Design review of a minibinder against a DUF2384 domain-containing protein

The target was a DUF2384 domain-containing protein from a Chthoniobacterales bacterium, and the sequence used may represent only one domain of it. A long leading stretch rich in lysine, arginine and proline runs into a helical region.

Target sequence: MKAPAKRKAAKPGKSPPARSTVARKAKPAPRKKSAPRKKAKPPRKETKVAPGGLAFREFEALRKQLDLSLEELSVRLGLSRAIIEQRKAAGRLTTDESGKVVCFARLLGHAVHLFGGLDEARQWLKAPQRGLHGAVPLDYAKTDLGAREVENLLSQLRGST

The starting design was an acidic, 81-residue minibinder with four helices: QEELSEESRELFELVIEIAEAFDPGDEFLYFFLRILFYQLGLEEYLEELEDELSEEEALEYYQEVLEELKEELEEEEEEEE

Co-folded model of the target and the binder:
């Protein structure tokens, strides 16, 4: 009925909805389009996988996503105002500071996933929790051990749903 | 796909779960994608793309990369996962 050279291989069965044939559309051999054809400026040579820290803007992004004042976040990251100004001027956080930003971002992501909303996640992270012996998750997570315990609590809560 | 650290893999899976389960908004997803790229050692792409692309274009690019990584992980697992 349709022997329309239908691209020949398209056994509709399956799956591959994708208007399948647009191989480039589905996942066919992701043609290495990895090379950004947009020709964005080529990486400066110094930008090889640098092990540097996050750009400082990510400190501000985290602060906005958690809905915290500068002081509230700086206390939780253990940063003085003077250090924050230095990082802002340098444009980058240190590797240690970046790890803390990532840690808080993960906690936020887990809470958003568990509660289904950013506002609910923010409220949970800022309220005392019985699973942390009455501690506030964001304060408890100031230490590496406490952050792991908050993460574990979120995982336990997610697994029980 | 290299050897992702356990923390990087966990973050990657979290980003995928959030993107699939909710529509968290472009700013939220974009923030998490930048954090994920940092954890994957891809921060050089973050700086270059942000200078050259609009936020919307960068988000599309990051989502394409995320999808490719998801496909690689599925190839490593049984088909039932």

The site lay on the target's helices and combined a largely nonpolar surface with a charged rim. At the start, binder helix 2 laid F28, F31, F32, I35 and Y38 across target residues including L54, L62, V102, A105 and L108. Binder helix 1 covered target G109, H110 and H113, and binder glutamates paired with target R57, R92 and R106.

All structures and effects described here were computed, not measured, with each outcome resting on a model's assessment of the predicted interface. Every variant was made by substitution in the parent, meaning the best binder up to that point.

E43A and E44T, both in binder helix 3, left predicted affinity about unchanged. Position 43 had no stable contact with the target as either glutamate or alanine, and threonine at 44 grazed target V49 just as glutamate had. The pose moved, but these two charges appeared to contribute little, and the starting design remained the parent.

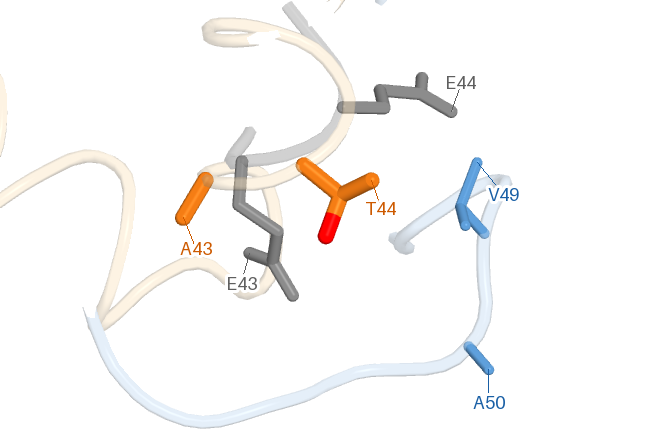
E43A and E44T near target V49 and A50, with the old binder laid onto the new pose, old side chains in gray, new ones in orange and target residues in blue. Throughout, dashed lines are the polar contacts of just the one model drawn; a bond that most other predictions lack is treated as absent in the text.

The variant with Q1S at the binder's N-terminus and Q63D in helix 4 was a better predicted binder. Neither position held a stable contact before or after. The binder shifted, and its F32 lost contact with target L108, so the contacts did not explain the gain. An extra negative charge might suit so basic a target, but the two substitutions were not separated. Both were carried forward.

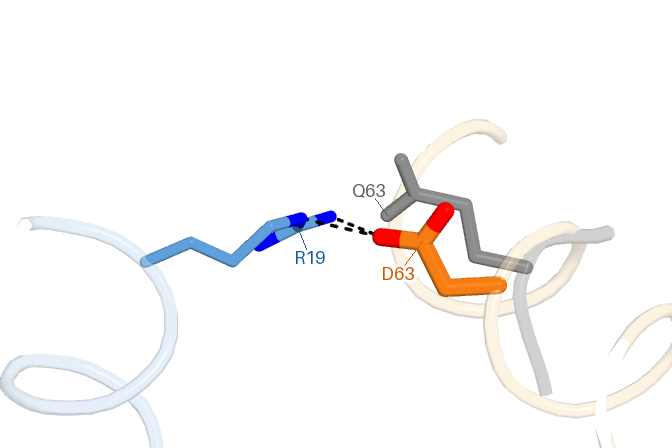
Q63D and target R19, with the old binder laid onto the new pose.

L42A, in the loop after binder helix 2, and E44A together made no appreciable difference to the calculation. Alanine at 42 still lay against target P43, as leucine had. Trimming binder E44 removed its packing on target K45, while binder F37 reached target P43 in the altered pose. These changes may have offset each other, and the parent was kept.

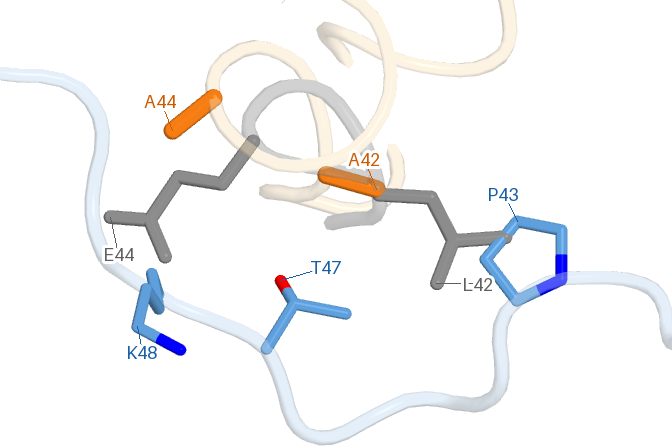
L42A and E44A near target P43, T47 and K48, with the old binder laid onto the new pose.

Predicted affinity rose with L42W and E43Q. Where leucine had touched only target P43, tryptophan packed on target P42 and P43 and hydrogen-bonded to the backbone of target K45. An indole suits such a segment, since it offers a flat face to proline rings and also carries a hydrogen-bond donor. Position 43 made only glancing contacts, with target P51 and R92 before and target G53, L54, A55 and R92 after. As the pose adjusted, binder S5 and S8 gained hydrogen bonds to target E46, and binder Q39 left target V102. Tryptophan was the likelier contributor, though it was not tested alone. This variant became the parent.

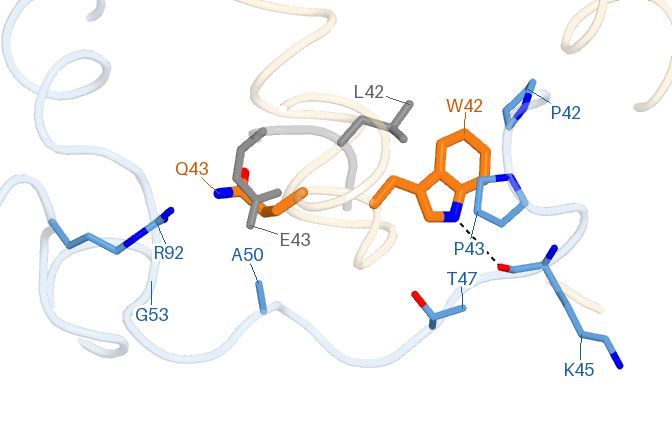
L42W and E43Q with target P42, P43, K45, T47, A50, G53 and R92.

Combining L40H at the end of helix 2 with E64Y in helix 4 gave a comparable predicted binder. Leucine had packed on target E46 and made a backbone-to-backbone hydrogen bond with target T47, whereas histidine merely brushed target P42. The hydrogen bonds from binder S5 and S8 to target E46 also disappeared. Possibly in compensation, binder I18 reached target V112 and binder Q43 bonded to the backbone of target G53 and A55. Position 64 had no stable contact in either form. Neither substitution was retained.

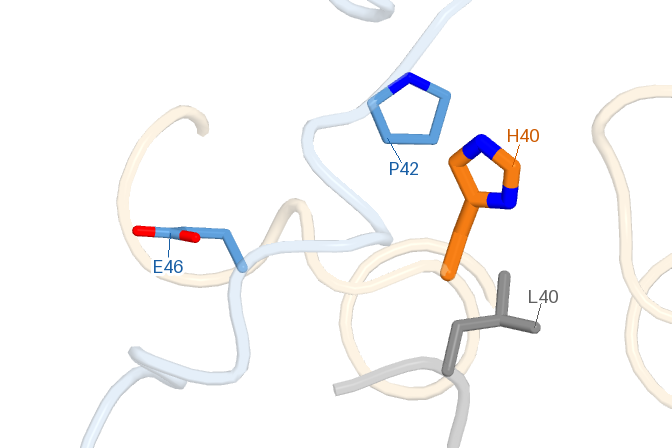
L40H with target P42 and E46.

E17T in helix 1 and F22L in the following loop were neither favored nor disfavored. Threonine kept the packing on target H113 but lacked glutamate's hydrogen bond to it. Leucine stayed on target G116 and exchanged the phenylalanine's contact with target H113 for one with target V112. This edge of the site seemed to accept smaller side chains, and the parent stood.

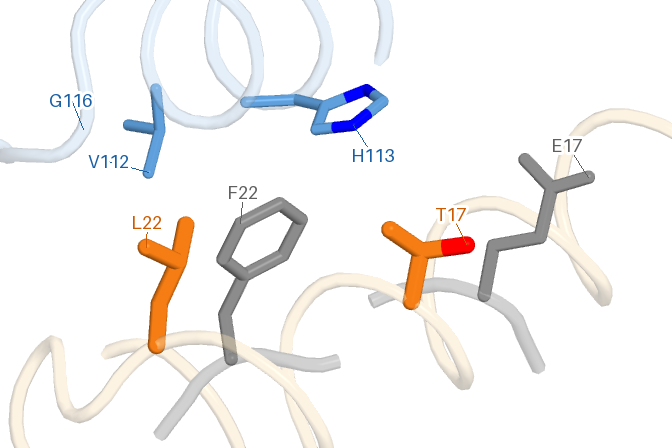
E17T and F22L with target V112, H113 and G116.

The calculation was likewise indifferent to E3Q near the N-terminus and A19I in helix 1. Binder E3 had only skimmed target R44 and E46, and glutamine made no stable contact. Position 19 was out of contact as either residue. Little at the interface was at stake, and the pair was set aside.

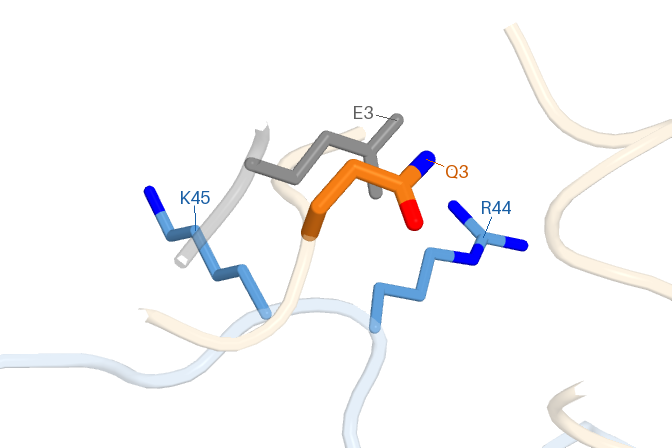
E3Q near target R44 and K45.

With E10D in helix 1 and Y61I in helix 4, predicted affinity held level. The shorter aspartate preserved the salt bridge with target R106 and added a hydrogen bond to target H110, suggesting that either acid could serve there. Isoleucine could not reproduce the tyrosine's hydrogen bond to the backbone of target A40 and packed on target R37 instead. The parent did not change.

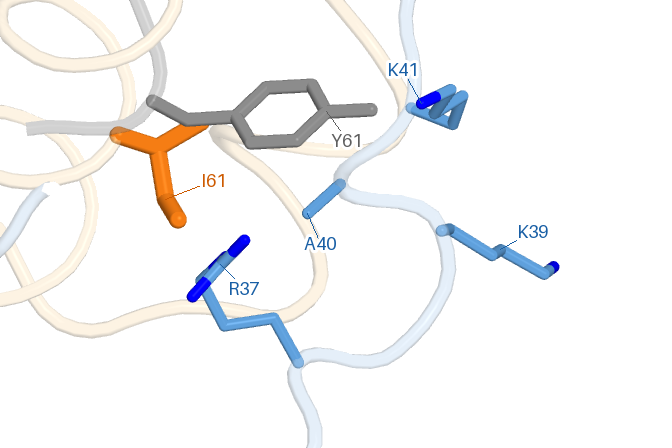
Y61I with target R37, K39, A40 and K41.

F31Y and F32V, in the middle of helix 2, were expected to leave affinity much as it was. Tyrosine kept the phenylalanine's packing on target A61, L62, Q65 and A105, and also packed on target E58 and hydrogen-bonded to its backbone. Valine lost the contacts that binder F32 had made with target A105 and G109. Either a gain at 31 balanced a loss at 32, or neither mattered much. The variant was not adopted.

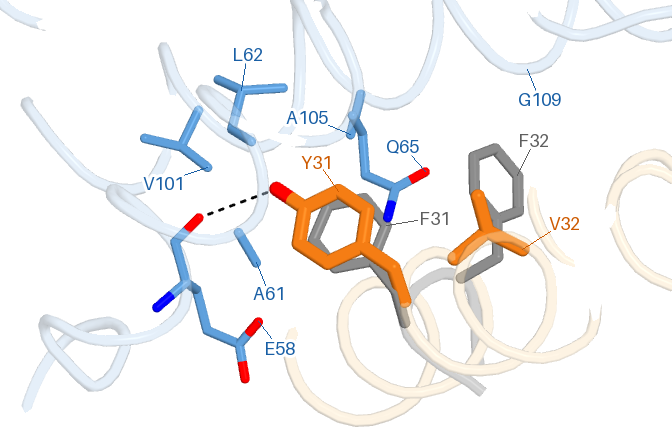
F31Y and F32V with target E58, A61, L62, Q65, V101, A105 and G109.

L4R in the N-terminal loop and D63K in helix 4 also had little effect on predicted affinity. Faint contacts of binder L4 with target E46 and binder D63 with target R24 vanished, and the shifted pose lost the hydrogen bonds from binder L40 and W42 to the target backbone. Tolerance of this charge reversal argued against the negative charge at 63 being the reason for the earlier gain. The parent was kept.

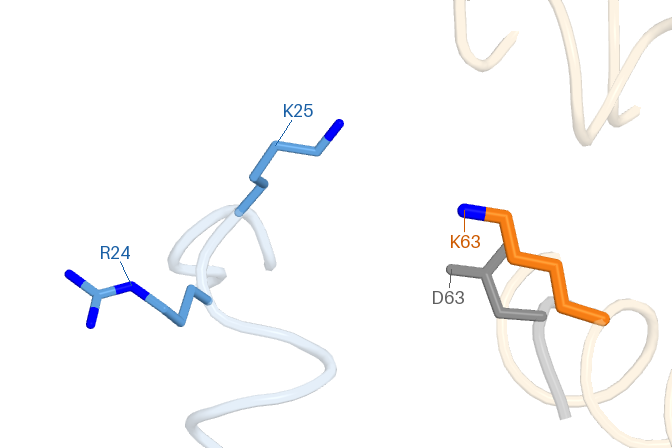
D63K near target R24 and K25.

F32L together with Y61E was favored by the calculation. Leucine kept the contact with target A105, which valine had failed to do, but gave up target G109. Glutamate replaced the tyrosine's hydrogen bond to target A40 with packing and a salt bridge on target K39, a natural match for this lysine-rich segment. Binder I18 also gained target V112 as the pose moved. The earlier variant with isoleucine at 61 had brought no gain, which fitted a role for charge, although the leucine could also have been responsible. Both substitutions entered the parent.

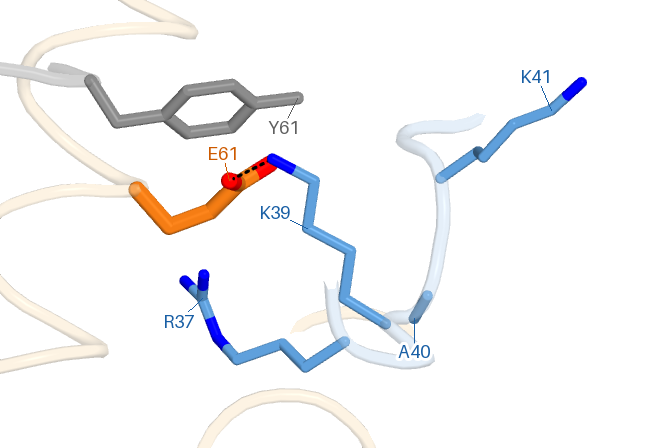
Y61E with target R37, K39, A40 and K41.

Y38I in helix 2 and Q43Y in helix 3 produced a poorer predicted binder. The tyrosine at 38 had spanned target G53, L54, S98 and V102, while the shorter, branched isoleucine reached only target L54. The new tyrosine at 43 packed on target P51, where glutamine had no stable contact in this parent. Binder L32, R34 and I35 lost packing on target A105, E58 and L54, respectively. Removing the large ring probably unseated helix 2, though added bulk at 43 could have contributed. The pair was dropped.

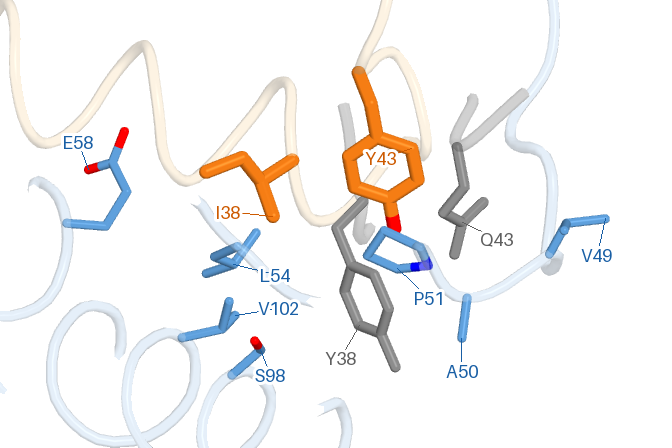
Y38I and Q43Y with target V49, A50, P51, L54, E58, S98 and V102.

Predicted affinity fell with L4N and the helix 2 substitution L29E. The leucines had made only marginal contact with target E46 and R24, respectively, and their replacements made no stable contact. The larger changes lay elsewhere: binder E3 left target K45, binder S5 lost its backbone hydrogen bond to target E46, and binder I18 left target V112. Since the variant with arginine at 4 had been tolerated, a charge disturbing the binder's own packing at 29 was a plausible but untested cause. The parent was retained.

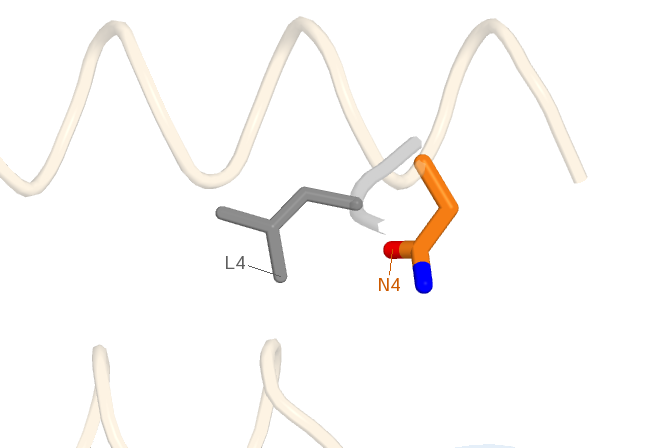
L4N, with the old binder laid onto the new pose and no target residue near enough to be drawn.

A21L at the end of helix 1 and L53Y in the loop after helix 3 were expected to enhance affinity. Leucine at 21 lightly touched target V112, H113 and G116, where alanine had no stable contact. Position 53 moved from packing on target R37 to packing on target A40 and hydrogen-bonding to its backbone, a dual role suited to tyrosine's ring and hydroxyl. Binder F22 slid from target H113 and G116 onto V112, and binder I18 left target H113. The new hold on the target's loop may have helped, but neither substitution was isolated. Both were carried forward.

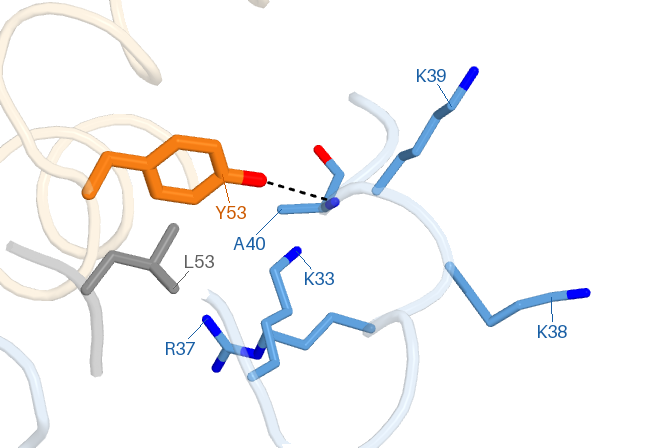
L53Y with target K33, R37, K38, K39 and A40.

S8E in helix 1 with K70R in helix 4 was disfavored by the calculation. Serine had hydrogen-bonded to target E46, and glutamate made no stable contact. Binder S5 and L40 lost their hold on target E46 as well, while position 70 remained out of contact. The serine hydrogen bonds had been lost without penalty in the L40H variant, so repulsion between binder E8 and target E46 was a more plausible explanation than their loss alone. The variant was discarded.

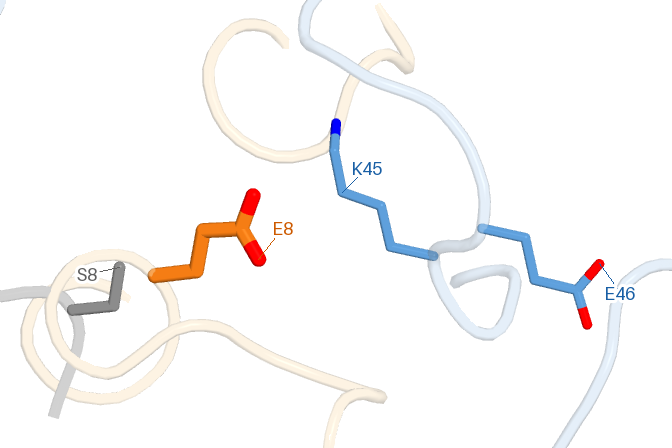
S8E near target K45 and E46.

The best design overall carried Q1S, A21L, F32L, L42W, E43Q, L53Y, Y61E and Q63D. It was a far better predicted binder than the start, and its interface was modelled with confidence.

Final sequence: SEELSEESRELFELVIEIAELFDPGDEFLYFLLRILFYQLGWQEYLEELEDEYSEEEALEEYDEVLEELKEELEEEEEEEE

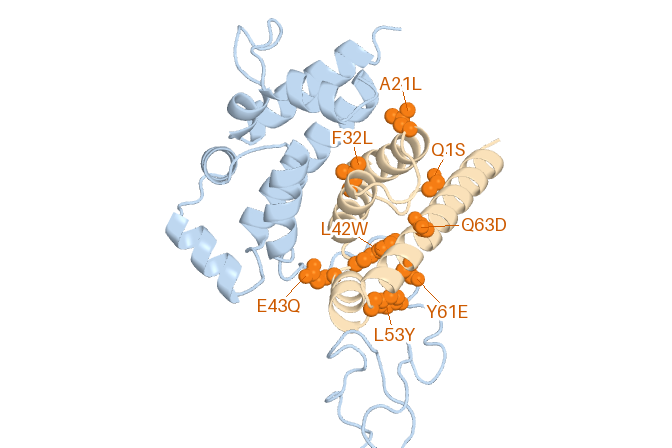
The final complex, with the target in pale blue, the binder in pale orange and side chains that differ from the start as orange spheres.

For this target, the predictions favored a hydrophobic helix 2 on the target's helical surface. Binder F28, F31 and I35 covered its nonpolar residues, with tyrosine tolerated at 31, leucine sufficient at 32 and a large aromatic preferred at 38. Binder L14, I18 and F22 extended the packing over target G109 to H113. At the rim, an acid at binder position 10 paired with target R106, binder E27 with target K64, binder R34 with target E58, and binder E47 and E50 with target R92.

The predictions also favored holding the target's basic loop. Aromatics able to donate hydrogen bonds, binder W42 and Y53, gripped the stretch from target A40 to K45 alongside binder Y45. Binder E64, E68 and E72 met target K39, K41 and R44. The salt bridge from binder E61 did not persist in the final model, so an acidic face on helix 4 may matter more than any one pair. Small hydroxyl side chains at binder positions 5 and 8 suited target E46. The changes to avoid, each seen only within a disfavored pair, were an acid at 8, a smaller side chain at 38 with added bulk at 43, and a charge at 29 with asparagine at 4.